Substitutions in a minibinder against a Pyrobaculum DUF2175 protein

The target is a DUF2175 domain-containing protein from Pyrobaculum.

Target sequence: MRQLKKWKCAVCGEEVVEGQVFTFYAKGPVHWECLEKELSGMLYKDVDAAALLRLDHYLHEGIVLAKQLEYLAQNEKTKERIREIRKQLETLAAKLTNEITTSQP

Starting minibinder sequence: MSREEWLEMMGYVERKLKRALENIDESLNLLEKIAKAKGDKKFQKLFKIIRKTLNQAMEVYREEKARYLKKAAQ

A model of the two together, with the target as the first chain:
Amino acid sequence: MRQLKKWKCAVCGEEVVEGQVFTFYAKGPVHWECLEKELSGMLYKDVDAAALLRLDHYLHEGIVLAKQLEYLAQNEKTKERIREIRKQLETLAAKLTNEITTSQP
Amino acid sequence: MSREEWLEMMGYVERKLKRALENIDESLNLLEKIAKAKGDKKFQKLFKIIRKTLNQAMEVYREEKARYLKKAAQ
């Protein structure tokens, strides 16, 4: 019942566990390090892509921390407001990940 | 978990979230300048949306910190 969700990383095939910093892109779920490795050709060509990926990394870190704070908060109104922040960040992070991963020529 | 341990954990996670939000802000400052300099209107629009959402999140975070997270620590 309290088991964390698990996936297979689309790049390395190893386990991705709920609570880790990871994302989803066109090929499925992916470890942050694995995504960086796959995008390394684009990142070396375009310093702006590296800055975009860094922003996206911070967004995903924020999502994980917001989930932790949401779990720890006692007040239900507070949990709901933190959850709304998390959901907003998730939407933006997904959009940014999509822009980064589909912008390769 | 004791009440003291819970309060310490809450404080730790809260401070890390604040840091993450600050890192997002700093990253946006850089990227907004880059997009403006390049005339990249697609990313300028995207960063404006991200900036607006970040500001709303920080406002909610500050309000809840002042009211609930601080109360929970007491």

All structures and binding outcomes described here are computational predictions, and none comes from an experiment.

1. If K16Y/F47W is introduced, the binder is predicted to bind far worse than the starting design, which remains the template, the best design so far. Binder Y16 lies against target L65 as the lysine does, but lacks its charge. W47 extends the phenylalanine's contact with target L52 to L55 and L96. The added packing does not explain the loss, which could stem from either substitution.

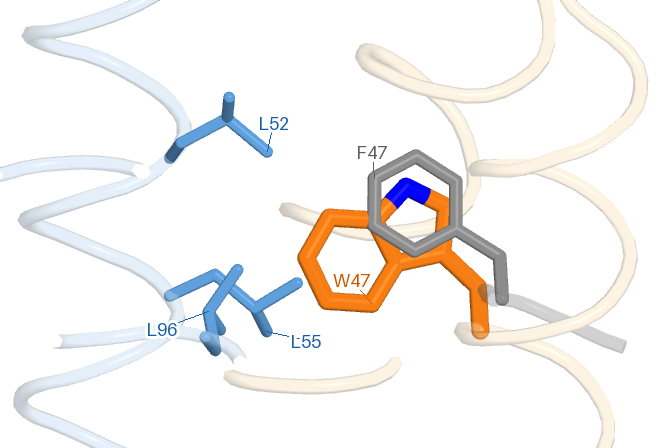
F47W beside target L52, L55 and L96, with the old binder laid onto the new pose and the old side chain gray, the new one orange and target residues blue. These views use one predicted model apiece and draw its polar contacts as dashes; the discussion ignores those that don't recur across predictions.

2. Versus the template, L17H/L69W binds about equally well in the model and is not carried forward. Binder L17 touches target L65 and L69, whereas the more polar histidine reaches only the former. On the binder's second helix, W69 gives up the leucine's contact with target L69. The interface appears to tolerate some thinning of the packing around this target residue.

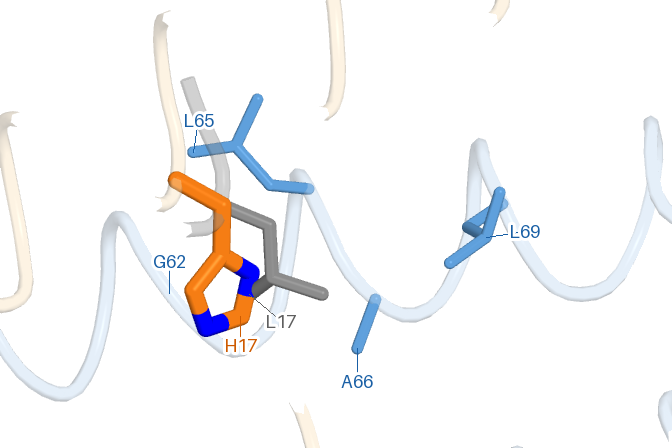
L17H with target G62, L65, A66 and L69.

3. K16R/K38R is predicted to leave the binder about as potent at binding as the template, which is retained. Both substitutions preserve a positive charge on the first helix. R16 still rests on target L65 and adds a salt bridge to target E61, while R38 inherits the lysine's bridge to target D48. The extra ion pair brings no evident benefit, perhaps because water competes for both charges.

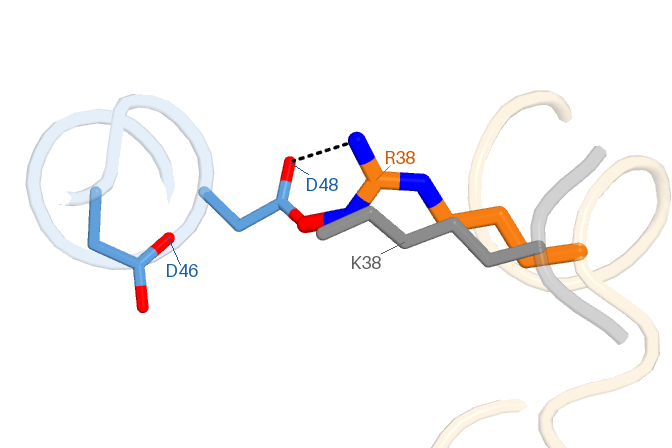
K38R near target D46 and D48.

4. L28M/I34R likely leaves predicted complex formation unaffected, and the template is unchanged. Methionine, another flexible nonpolar residue, takes the place of binder L28 against target L55. Binder I34 only grazes target D48, whereas the longer arginine forms a salt bridge with it and meets target V47. Again, a new charge pair comes without a net gain.

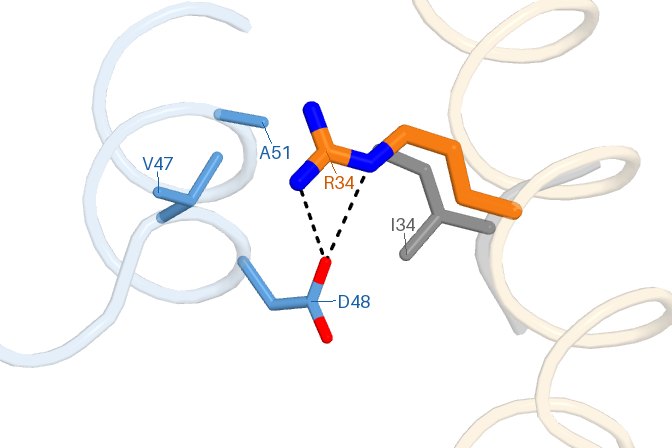
I34R alongside target V47, D48 and A51.

5. The E64D/R67V variant is expected to be about as able to bind as the template and is not adopted. Binder E64 hydrogen-bonds to target T78, while the shorter aspartate lies against target R81 instead. V67 makes no lasting target contact but removes a positive charge from beside that arginine. Relief of repulsion may offset the loss of the hydrogen bond and of the bridge between binder K38 and target D48.

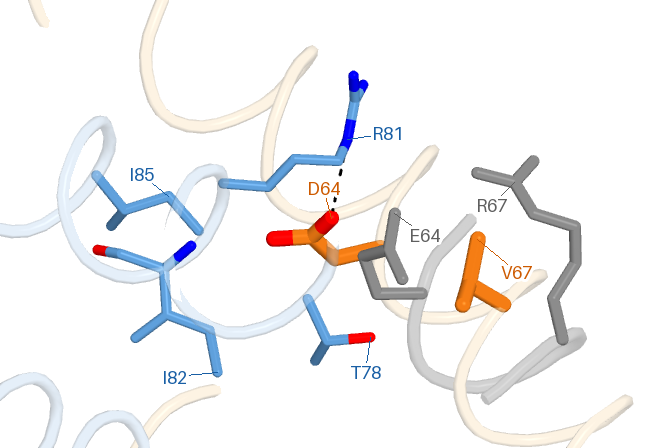
E64D/R67V opposite target T78, R81, I82 and I85.

6. With F43N/E64D, binding is expected to decrease relative to the template, so neither substitution is kept. Binder F43 rests against target L52 and E99, and the small, polar asparagine holds neither contact. D64 forms a salt bridge with target R81 in place of the glutamate's hydrogen bond to target T78. Lost aromatic packing is a plausible cause, although E64D, here without R67V, may contribute.

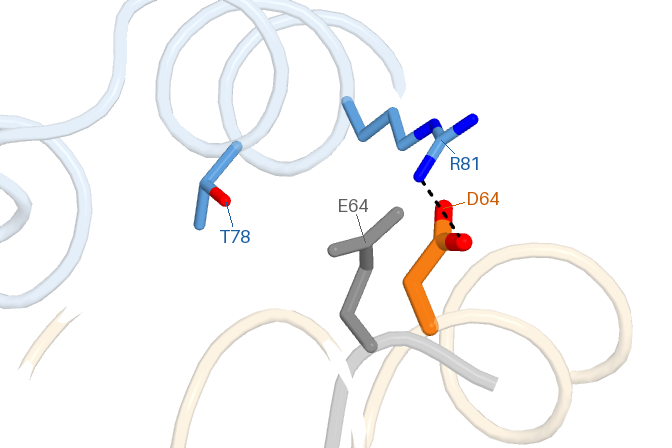
E64D with target T78 and R81.

7. If Q56R/E63Q is made, the binder is predicted to bind about equally well, and the template stands. R56 settles against target Q88, which the glutamine scarcely reaches. At binder position 63, a salt bridge to target R81 becomes a hydrogen bond from a neutral amide. Either both changes matter little or their effects cancel.

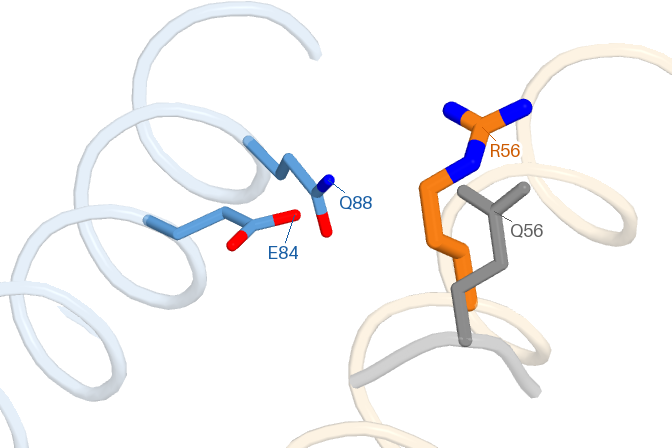
Q56R beside target E84 and Q88.

8. Versus the template, I49Q/Q56M is computed to bind better and becomes the new template. Q49 preserves the isoleucine's contact with target L92. Binder position 56 trades a marginal contact with target Q88 for packing against target I85, a nonpolar partner that plausibly suits methionine. Elsewhere, binder M1 gains target Y71 and L72, binder L46 gains target L96, and binder T53 leaves target L92. The contributions of the two substitutions cannot be separated.

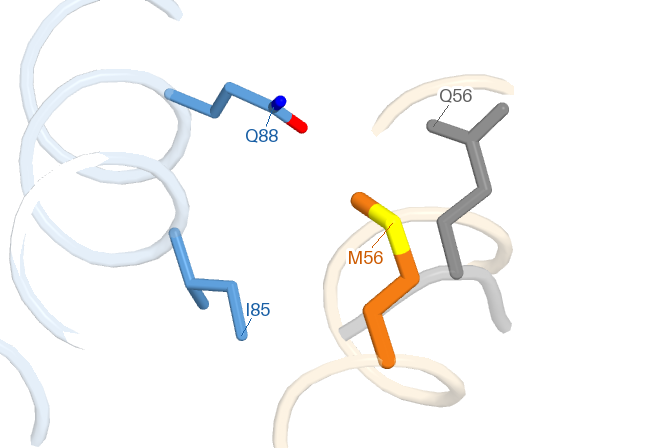
Q56M beside target I85 and Q88.

9. K16L/E64D is predicted to render the binder far less potent at binding than the template, and is set aside. L16 maintains the lysine's contact with target L65. Binder E64 touches target L69 and T78, while D64 keeps only the latter and hydrogen-bonds to it. Binder M1 loses target Y71 and L72, and binder V13 loses target Q68. Together with trials 1 and 3, this suggests that positive charge at binder position 16 matters, although no variant isolates it.

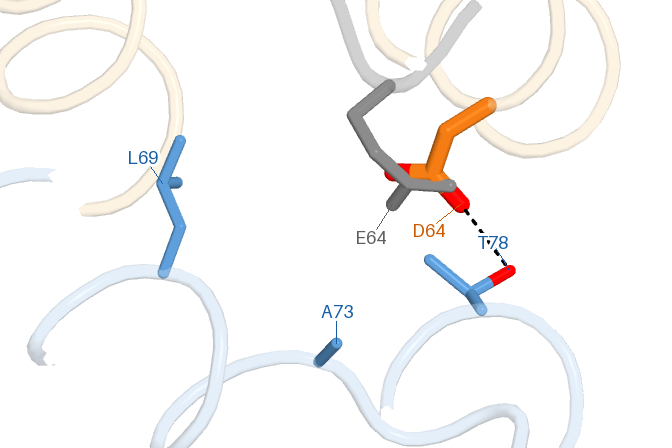
E64D among target L69, A73 and T78.

10. L17W/T53I likely leaves complex formation unaffected in the model, and the template is retained. Binder L17 here touches only target L65, whereas tryptophan also covers G62, A66 and L69 of the target. I53 cannot make the threonine's hydrogen bond to target Q88, but stays in contact with it and with target L89. The small target residues G62 and A66 may leave room for a large ring without rewarding it.

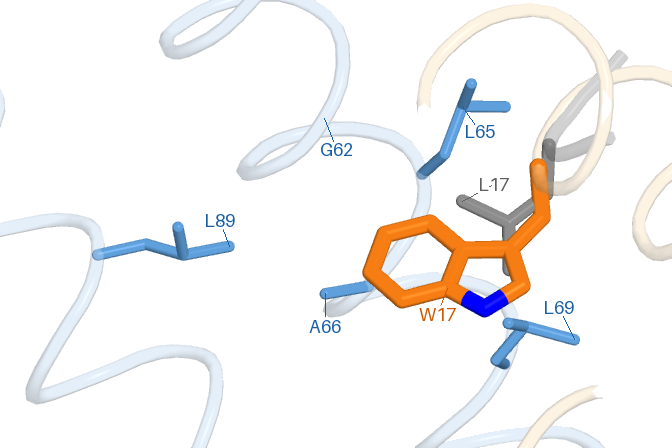
L17W with target G62, L65, A66, L69 and L89.

11. The K16E/I24Q variant is expected to be less able to bind and is not carried forward. E16 still touches target L65 but reverses the charge at a position within reach of target E61. Binder I24 fits against target Y58 and L59, while glutamine leaves both for target L55. Charge repulsion and the placing of an amide on a hydrophobic surface are both reasonable explanations.

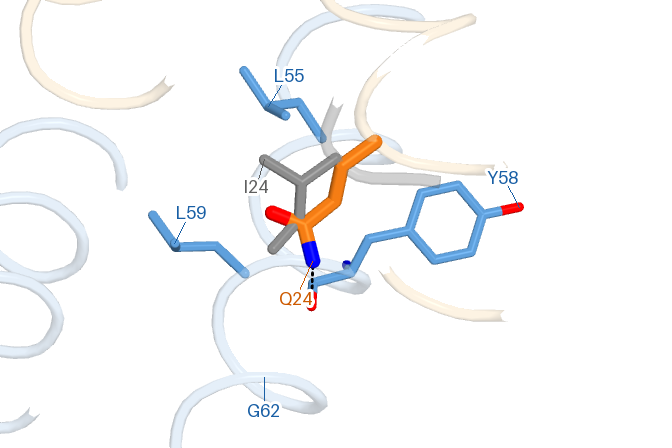
I24Q facing target L55, Y58, L59 and G62.

12. With N23H/L31A, binding is expected to increase, and this variant becomes the template. H23 lies against target Y58 as the asparagine does, now offering a ring to the tyrosine. Binder L31 contacts target A51, L52 and L55, whereas alanine only brushes the two leucines. Nearby, however, binder L30 gains packing with target A51, and binder I34 and K38 with target D48. The smaller residue may let this stretch of helix seat more closely, though H23 could also account for the gain.

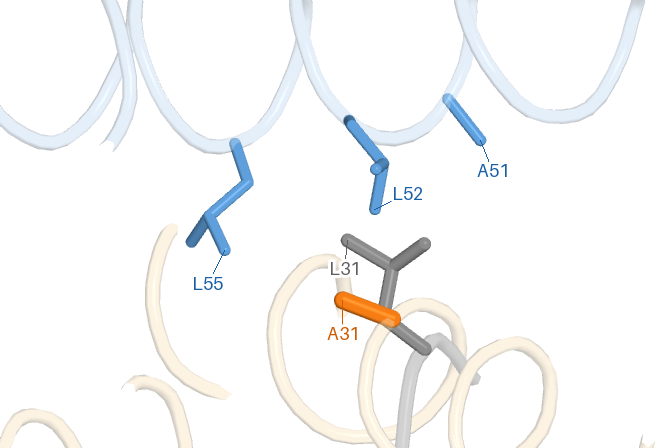
L31A opposite target A51, L52 and L55.

13. If L17F/K71R is made, the binder is predicted to bind about as well as the template, which stays in place. F17 adds target A66 to the leucine's contacts with target L65 and L69. R71 preserves the lysine's hydrogen bond to target Q74 and also leans against that residue, while the bridge between binder E59 and target R81 lapses. Binder position 17 appears permissive, having accepted three different rings in paired substitutions.

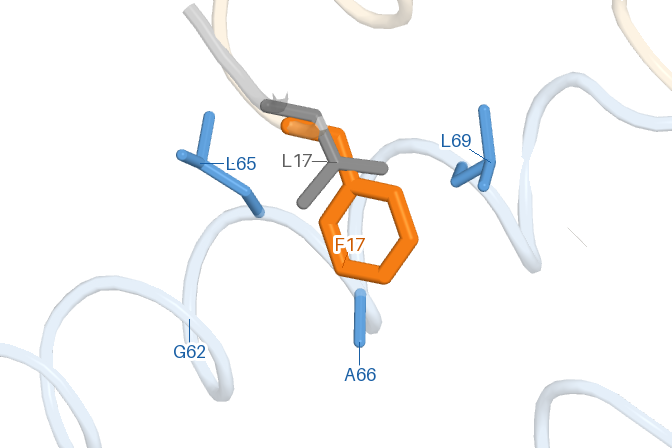
L17F with target G62, L65, A66 and L69.

14. Versus the template, S27Q/I34Y binds far worse in the model and is discarded. Binder S27 touches only target L55, while glutamine spreads to target R54 and Y58 as well. Y34, like the isoleucine, meets target D48. Two contacts acquired in trial 12 disappear, the packing of binder L30 with target A51 and of binder K38 with target D48. Added bulk at either position may hold the first helix away from the target.

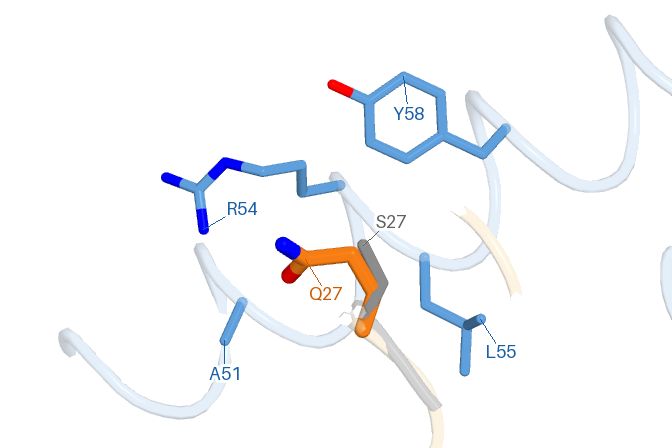
S27Q among target A51, R54, L55 and Y58.

15. A20Y/A31L is predicted to render the binder far less potent at binding, so the template is kept. Binder A20 sits at the edge of contact with target G62 and L65, and tyrosine instead reaches target E61. The restored L31 regains target A51, L52 and L55, but binder V13 loses target Q68 and binder L17 loses target L69. Two enlargements on one helical face may disturb its fit, although their shares are unknown.

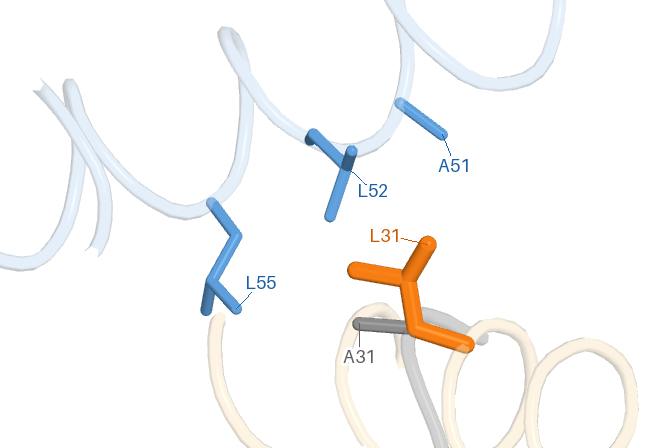
A31L opposite target A51, L52 and L55.

16. F47L/K71Q likely disfavors complex formation, according to the prediction, and is not adopted. In this template binder F47 spans target L52, L55 and L96, whereas leucine barely reaches target L55. Q71 retains the hydrogen bond to target Q74, and binder K42 and F43 no longer pack against target E99. An underfilled hydrophobic patch seems the likelier cause, though the charge lost at binder position 71 cannot be excluded.

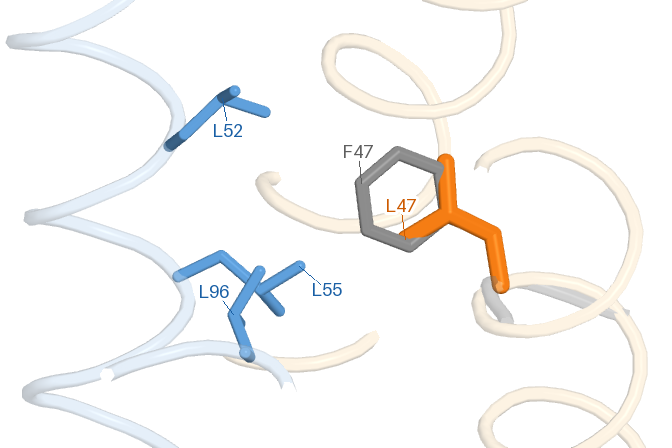
F47L beside target L52, L55 and L96.

17. The S27A/A31L variant is expected to be far less able to bind, and the template is unchanged. A27 touches target L55 as the serine does. L31 again fills out the alanine's slight contacts to cover target A51, L52 and L55, while binder L30 loses target A51 and binder L17 loses target L69. A second large loss involving A31L strengthens the inference that this position favors a small residue, although removing the serine hydroxyl may also matter.

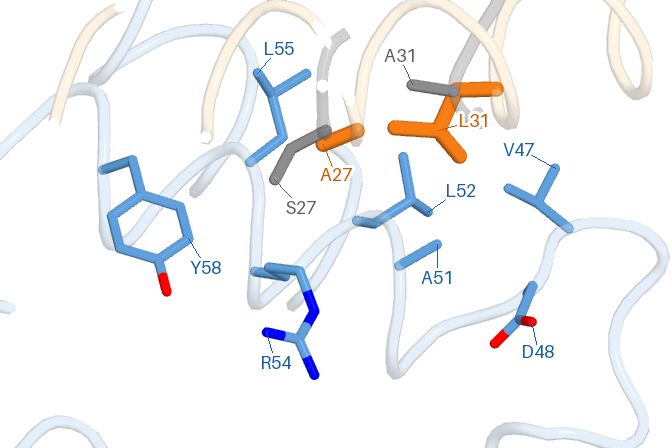
S27A/A31L with target residues including A51, L52, R54, L55 and Y58.

18. With W6F/M56E, binding is expected to decrease relative to the template, and neither substitution is kept. Binder W6 hydrogen-bonds to the backbone of target L72 and rests on target Q74. Phenylalanine lacks the indole NH and makes no stable contact. E56 stays against target I85 but presents a carboxylate where methionine offers a nonpolar surface. Binder M1 also loses target Y71 and L72, and binder M10 loses target L69. Either substitution could be responsible.

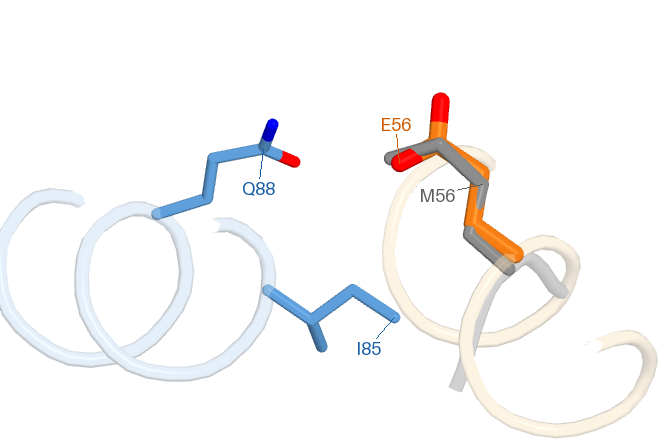
M56E beside target I85 and Q88.

The best design overall is the template established in trial 12. It carries N23H/L31A/I49Q/Q56M and is predicted to bind far better than the starting design, through a confidently modelled interface.

Final sequence: MSREEWLEMMGYVERKLKRALEHIDESLNLAEKIAKAKGDKKFQKLFKQIRKTLNMAMEVYREEKARYLKKAAQ

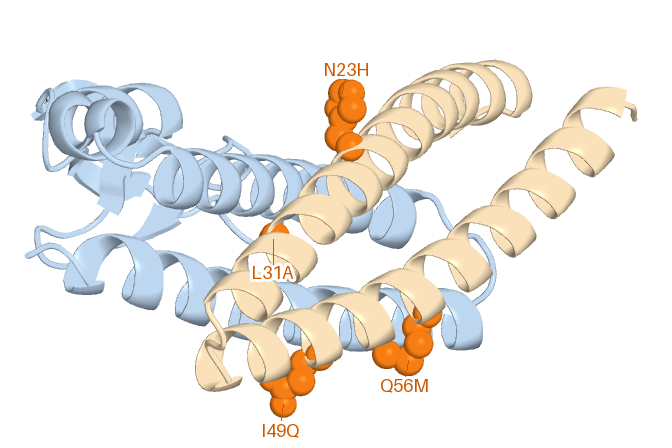
The whole final complex, with the target pale blue, the binder pale orange and the side chains of N23H/L31A/I49Q/Q56M as orange spheres.

The predictions favor a binder that covers the target's leucine-rich helices with nonpolar side chains of matching size. On the binder's first helix, M9, M10, V13 and L17 cover the surface formed by target L65, L69 and L72, with binder W6 supplying a hydrogen bond to the target backbone. Binder I24 and L28 meet the patch of target L55, Y58 and L59. On the second helix, phenylalanines are favored at 43 and 47, facing target L52 and L96, and methionine at 56, facing target I85. Binder H23 against target Y58 and binder Q49 against target L92 each belong to a favorable pair. Salt bridges to target D48, R81 and E99 border this surface, but variants with additional bridges show no predicted gain.

The predictions also favor a positive residue at binder position 16 and small residues at 20, 27 and especially 31, while position 17 accepts varied side chains. They disfavor variants that enlarge those small residues, place polar or acidic groups at 24, 43 or 56 as in I24Q, F43N and M56E, exchange F47 for leucine or tryptophan, or remove the indole of W6. Because every trial pairs two substitutions, each positional preference remains an inference. Across the series, predicted binding appears to depend more on how a whole helix fits than on how much of the target any one side chain touches.